User: The target is an HU family DNA-binding protein from the Streptomyces violaceusniger group: MTTRRQMTAQIAEHAGLSRAQAAAALDALQELVTQSIERGDDVQLKGFGTFRPAHRAARMGRNPHTGQPVEIAATVSMRFKPSRALTERLSGSTAPDAA

The starting design is a 79-residue minibinder: SDEERLREAEGFHGFLRFFLNEQIERQRRELAELRRRGASEAEIRRVARLLRAFEDMRRGMDEFFGRAIRELERRIAAQ

The two are predicted to dock like this:
């Protein structure tokens, strides 16, 4: 199980930051992603992929207690669109590994 | 090598799953609190939308990485 402490330590090591700086960066990332979702903005991670708002039309569902039809209101969902670079890297279509 | 790709895929998935799970749990707790204190419908709907968005993000990522990891594991086992 990955903990916040483990994640903070990994970020600090890879980025050459203190643990305090890495913790602050993780907090900022979480806040910025939350704000983007609230604004209906894309969350784009270059080379990785994009979480993009998608509109879902209103539709009919069923009340599980009564069995009667219930309108499910139109919503906005977040779809993940992996980048071509990520898909190719994980499938083995990218350049050979470097040390 | 496929072993390196598998390690990379598992690392990305684990990090992003941790991030999304933490936010999902935060929004679930907030939503429960709002309902308990009888908050406005607008406040409840805002947090419910955030929770849904994080759950959708986790689902999409689990589907993508799950497929990629299973394929890599199959290729490694066939060596």
């Amino acid at each position: 199980m990955t903990t916040r402490r483990q994640m903070t330590a990994q970020i600090a090591e890879h980025a050459g930051l203190s643990r305090a700086q890495a913790a602050a960066a993780l907090d900022a990332l979480q806040e910025l992603v939350t704000q983007s979702i609230e604004r209906g903005d894309d969350v784009q991670l270059k080379g990785f992929g994009t979480f993009r708002p998608a509109h879902r039309a209103a539709r009919m569902g069923r009340n599980p207690h009564t069995g009667q039809p219930v309108e499910i209101a139109a919503t906005v969902s977040m779809r993940f669109k992996p980048s071509r670079a990520l898909t190719e890297r994980l499938s083995g279509s990218t350049a050979p590994d470097a040390a | 090598s496929d072993e390196e790709r598998l390690r990379e895929a598992e690392g990305f998935h684990g990090f992003l799953r941790f991030f999304l799970n933490e936010q999902i749990e935060r929004q679930r707790r907030e939503l429960a609190e709002l309902r308990r204190r009888g908050a406005s419908e607008a406040e409840i709907r805002r947090v419910a939308r955030l929770l849904r968005a994080f759950e959708d993000m986790r689902r999409g990522m689990d589907e993508f990485f799950g497929r990629a990891i299973r394929e890599l594991e199959r290729r490694i086992a066939a060596q």

Where does it sit?

Expert: Its two helices cover a largely hydrophobic site formed by the target's helices and strands, with charged residues nearby. Every structure and outcome here is computed, and none is confirmed by experiment.

User: What happens with the binder replacements L16R, Q23H and A68G?

Expert: This mutant comes out behind in the prediction and cannot be placed reliably. In the starting design, binder L16 rests against target F48, while Q23 and A68 only graze the target. Putting a charge beside that ring may hurt, though no replacement is isolated.

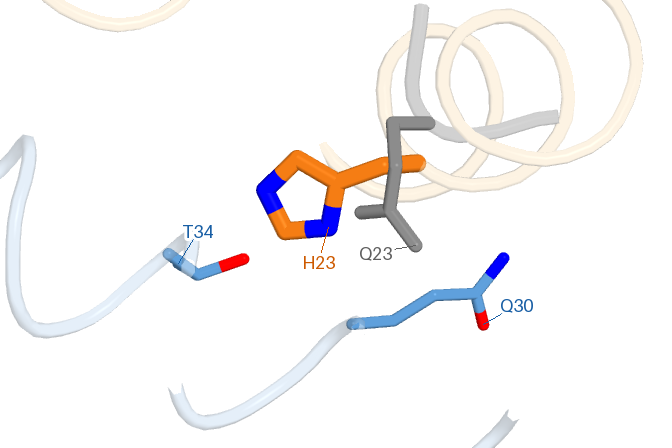
Binder Q23H near target Q30 and T34, with the old side chain gray, the new one orange and target residues blue. Here and below, any dashes link polar atoms that lie close in one sampled model; the description keeps to bonds found in a majority of the models.

User: And F18V, A53L and G66D?

Expert: Together they make binding more likely, by the model, so this mutant becomes the parent, the design carried forward. Binder V18 keeps phenylalanine's contacts with target T2, T3, R4 and M7, and binder D66 has no steady partner. Binder L53 reaches beyond target I37 to V76, S77 and M78, a plausible but unproven source of the gain.

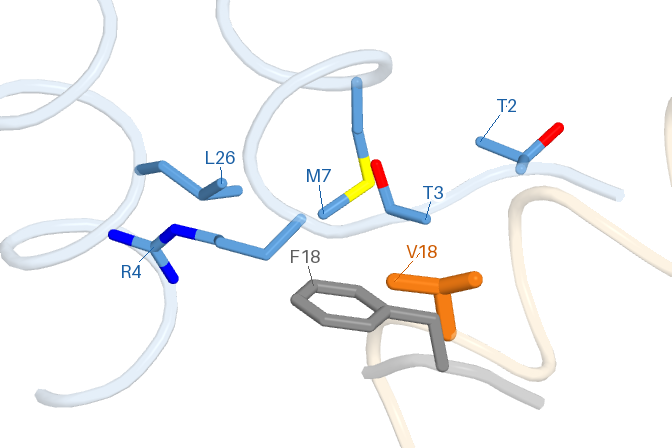
Binder F18V among target T2, T3, R4, M7 and L26.

User: What about A9M with G60L?

Expert: The prediction puts it far behind, with no dependable placement. In the parent, binder A9 meets target L90 and binder G60 grazes target F80. Either spot may lack room for a larger side chain.

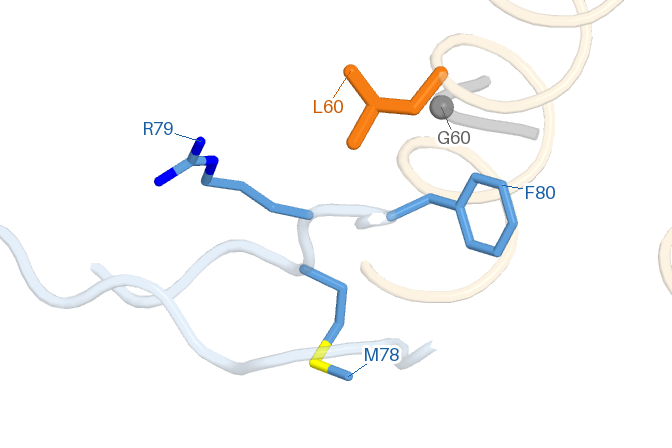
Binder G60L, overlaid on the parent's pose, near target M78, R79 and F80.

User: How does M61V fare?

Expert: It comes out ahead in the prediction and becomes the parent. On the binder's second helix, methionine meets target F51, whereas valine meets both F51 and F80. A compact hydrophobic group may fit these rings better, although contacts with target I11 and V33 disappear elsewhere.

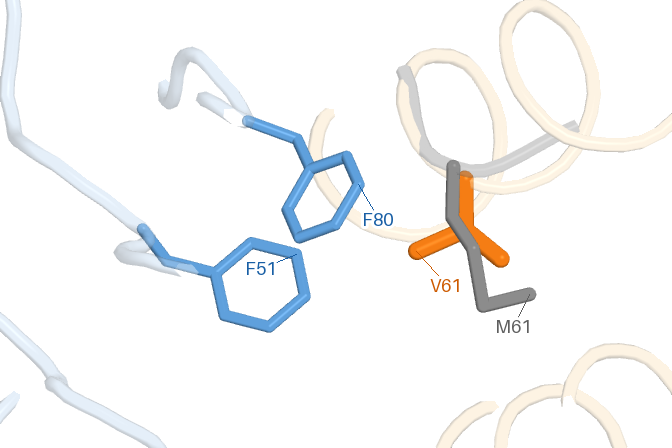
Binder M61V beside target F51 and F80.

User: And F64P?

Expert: By the model, it is far less likely to bind, and its placement is uncertain. Binder F64 nestles among target F80, P82, L86 and L90. Proline removes that ring and probably disturbs the helix too.

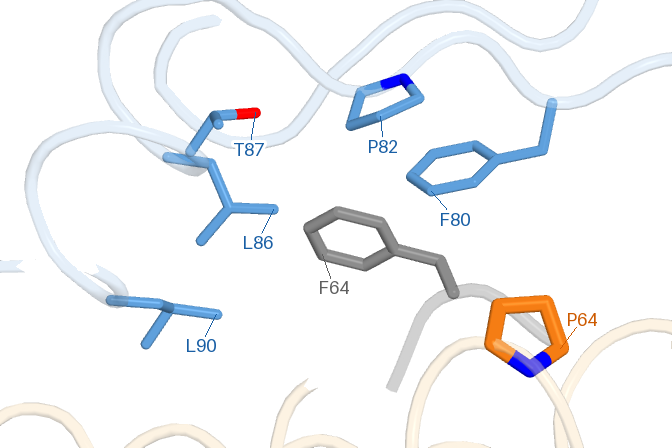
Binder F64P, overlaid on the parent's pose, near target F80, P82, L86 and L90.

User: What do E22I and L53F do?

Expert: They fall behind the parent in the prediction. Binder I22 still touches target R4 but loses glutamate's salt bridge to it and hydrogen bond to target Q30. Binder F53 retains target I37, V76 and M78 but loses S77. The missing polar bonds may matter, though other contacts also shift.

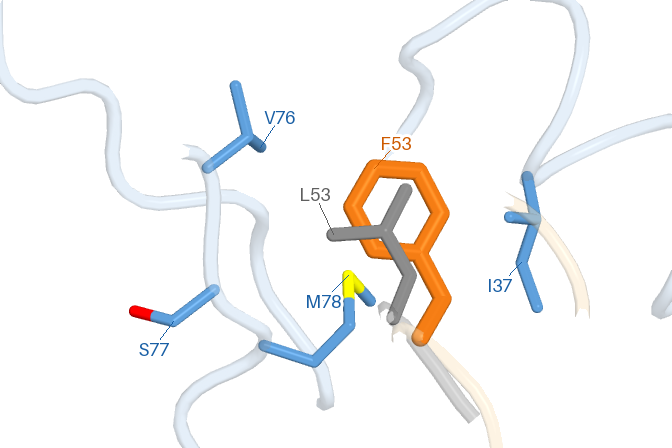
Binder L53F beside target I37, V76, S77 and M78.

User: What about F65L?

Expert: This mutant is much less likely to bind, by the model, which finds no convincing arrangement. Binder F65 lies against target L90. Leucine is also hydrophobic, so the ring's size or shape seems important.

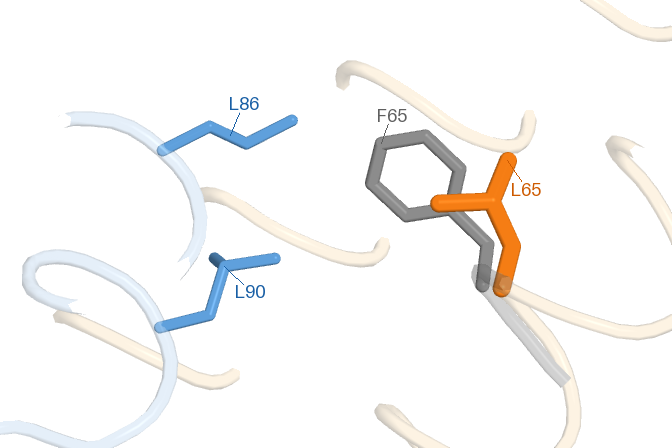
Binder F65L, overlaid on the parent's pose, near target L86 and L90.

User: And V18L with D56H?

Expert: It lands far behind in the prediction, without a reliable placement. Binder V18 meets the target's N-terminal residues, and binder D56 hydrogen-bonds to the backbone of target M78. Since position 18 accommodates phenylalanine in the starting design, losing aspartate seems a likelier cause than leucine's bulk.

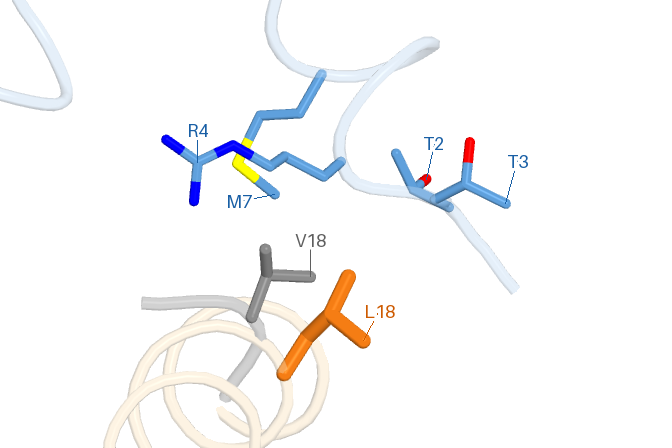
Binder V18L near target T2, T3, R4 and M7.

User: How about Q23P?

Expert: It comes out far ahead in the prediction and becomes the parent. In the binder's first helix, glutamine's hydrogen bond to target T34 gives way to proline's faint contact with target Q30, while binder F19 gains target L26. Proline usually strains helices, and these contacts do not explain so large a gain.

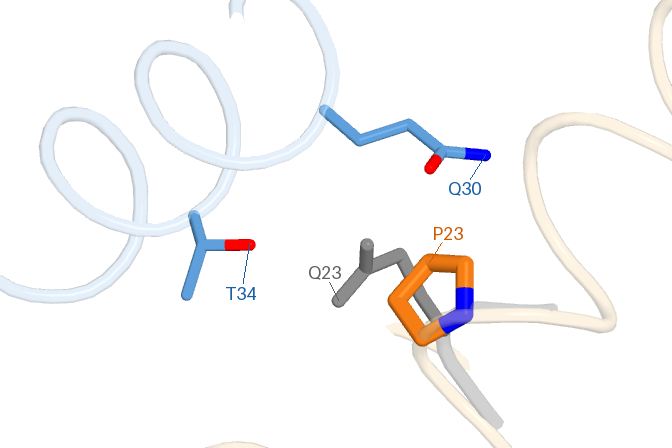
Binder Q23P near target Q30 and T34.

User: What happens with F12D, F54M and V61Y?

Expert: Binding becomes far less likely, by the model, and no trustworthy arrangement emerges. In the parent, binder F12 meets target F48, L86 and R89, binder F54 meets target T34 and I37, and binder V61 meets target F51 and F80. Added charge, lost rings or crowding by tyrosine could each be responsible.

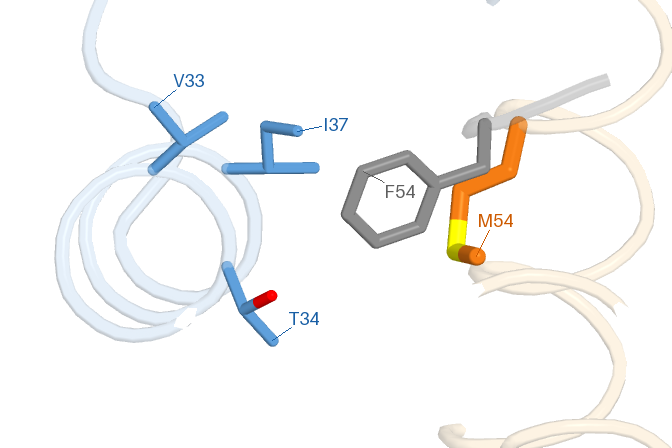
Binder F54M, overlaid on the parent's pose, near target V33, T34 and I37.

User: And R70A?

Expert: The prediction is about level, so the parent stays. Neither arginine nor alanine makes lasting target contact from this second-helix position, which probably explains the tolerance.

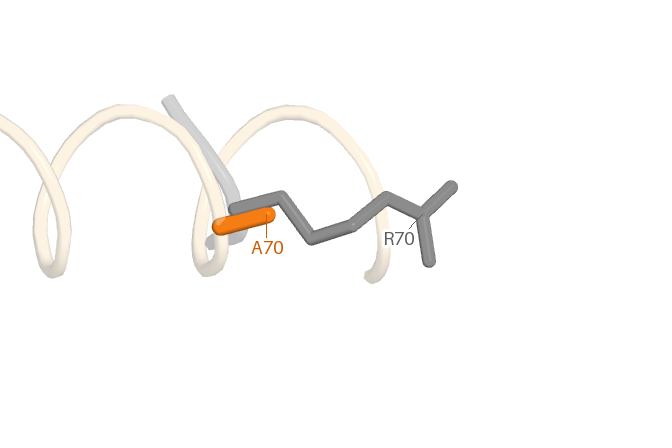
Binder R70A, with no target residue close enough to draw.

User: What does L72S do?

Expert: It is about as likely to bind, by the model, and is not kept. Both side chains only skim target L90. Elsewhere, binder R5 and R8's helix gains contact with that leucine, while binder R75 loses its hydrogen bond to the backbone of target S91.

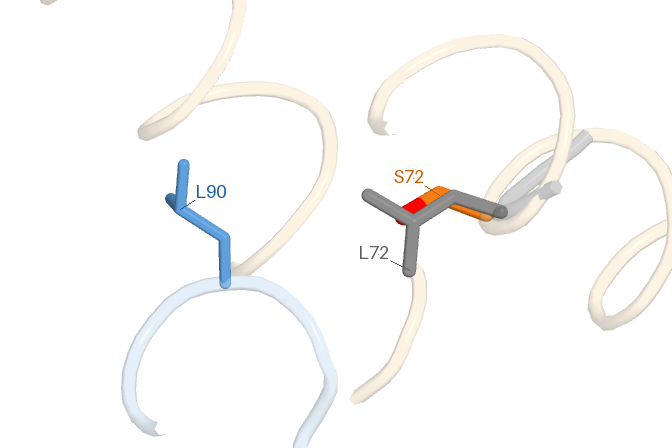
Binder L72S near target L90.

User: And R5Q?

Expert: It roughly ties in the prediction, leaving the parent in place. Near the binder's N-terminus, arginine leans on target G92, whereas glutamine hydrogen-bonds to its backbone, apparently an even trade.

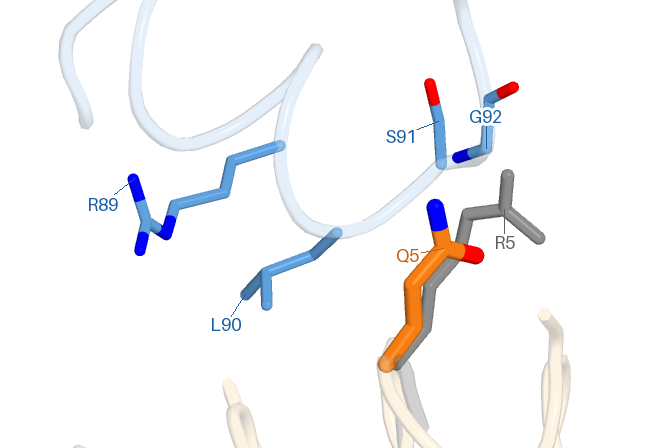
Binder R5Q near target R89, L90, S91 and G92.

User: What about F15M with A68I?

Expert: This mutant is more likely to bind, by the model, and becomes the parent. Binder M15 preserves phenylalanine's contact with target M7. Binder I68 settles against target L90, which alanine only brushes, and binder R5 and E8 also reach it. Better coverage of that leucine may help, but neither replacement is tried alone.

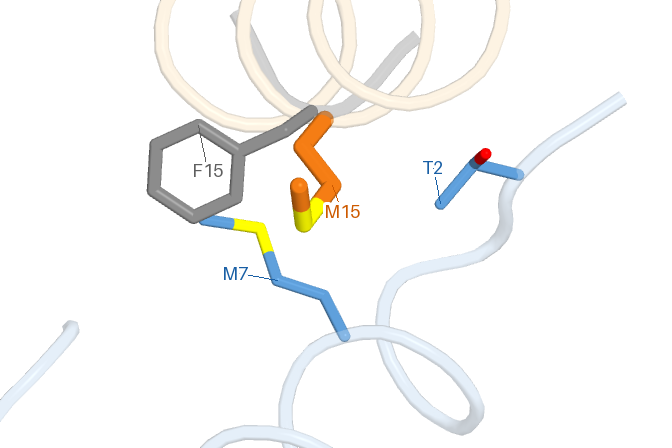
Binder F15M beside target T2 and M7.

User: How does R67E fare?

Expert: The prediction hardly moves, and the parent stays. Neither side chain steadily engages the target, so reversing this second-helix charge seems to matter little.

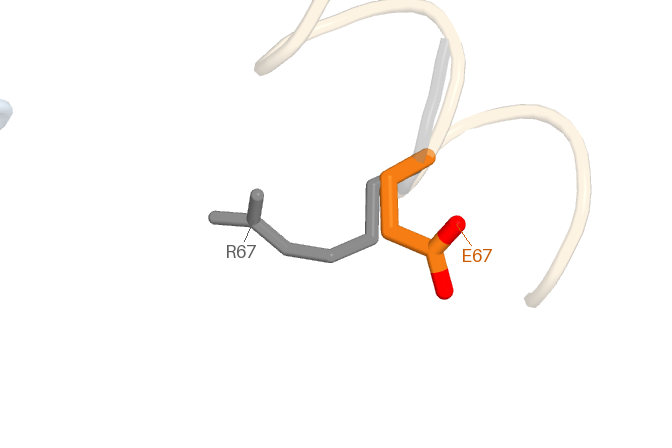
Binder R67E, with no target residue near enough to show.

User: And L16F with R75H?

Expert: They come out about even in the prediction and are not kept. Binder F16 adds target L45 to leucine's contact with target F48. Binder H75 trades arginine's hydrogen bond to the target S91 backbone for contact with target S93, and binder F64 loses target L90. Gains and losses may cancel.

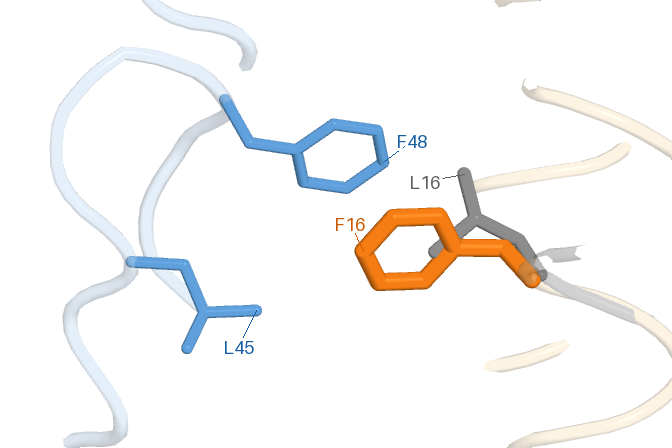
Binder L16F beside target L45 and F48.

User: What about E8L?

Expert: Binding is about equally likely, by the model, so the parent remains. Leucine keeps glutamate's contacts with target R89 and L90 but cannot form its salt bridge to R89, suggesting that this charge pair is dispensable.

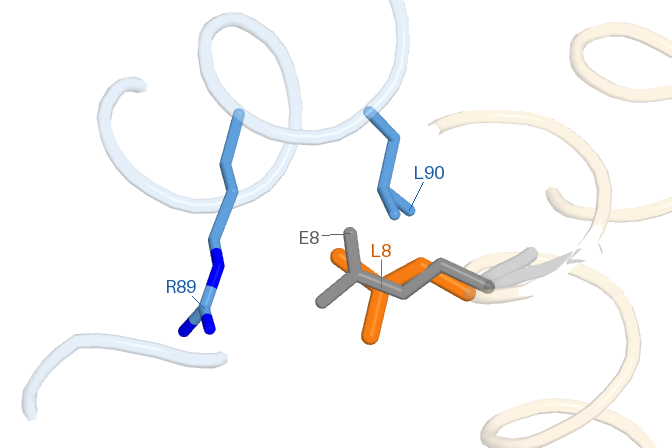
Binder E8L beside target R89 and L90.

User: And F12T, R52Q and F64L?

Expert: The mutant trails far behind in the prediction. Binder T12 touches target F48 instead of R89 and L90, and binder Q52 loses arginine's faint contact with target V76. Binder L64 keeps target P82 but gives up F80, L86 and L90. Losing the rings probably hurts, though binder D56 also loses its bond to target M78.

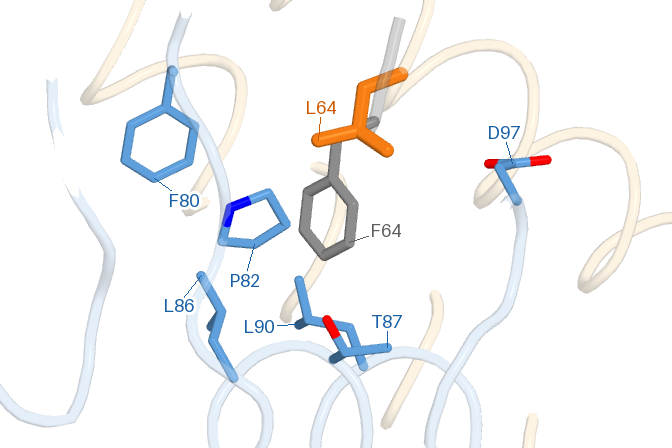
Binder F64L near target F80, P82, L86 and L90.

User: Which design is best overall?

Expert: The parent carrying F15M, F18V, Q23P, A53L, M61V, G66D and A68I comes out far ahead of the start in the prediction, with a confidently modelled interface.

Its sequence is: SDEERLREAEGFHGMLRVFLNEPIERQRRELAELRRRGASEAEIRRVARLLRLFEDMRRGVDEFFDRIIRELERRIAAQ

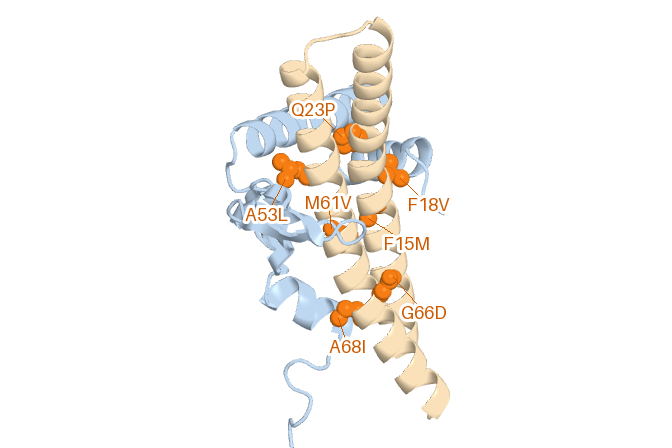
The final complex, with the target pale blue, the binder pale orange and side chains that differ from the start as orange spheres.

User: What does this target want from a binder?

Expert: The predictions favor hydrophobic side chains sized to their spots. On the binder, that means aromatic F64 and F65 near target L90, and compact V61 against target F51. Binder L53 along the target's strand, I68, M15 and V18 are supported only in combination, as is retaining F12. Binder F19, L50 and M57 also carry the modelled interface but are never varied.

The predictions also favor proline at binder position 23, for unclear reasons, and tentatively favor keeping acidic E22 for target R4 and Q30, and D56 for the target M78 backbone. Charge matters little at binder positions 5, 8, 67 and 70. What they disfavor is proline at binder position 64, leucine at 65 and, judging only from combined replacements, bulk at 9 or 60 and charge at 12 or 16.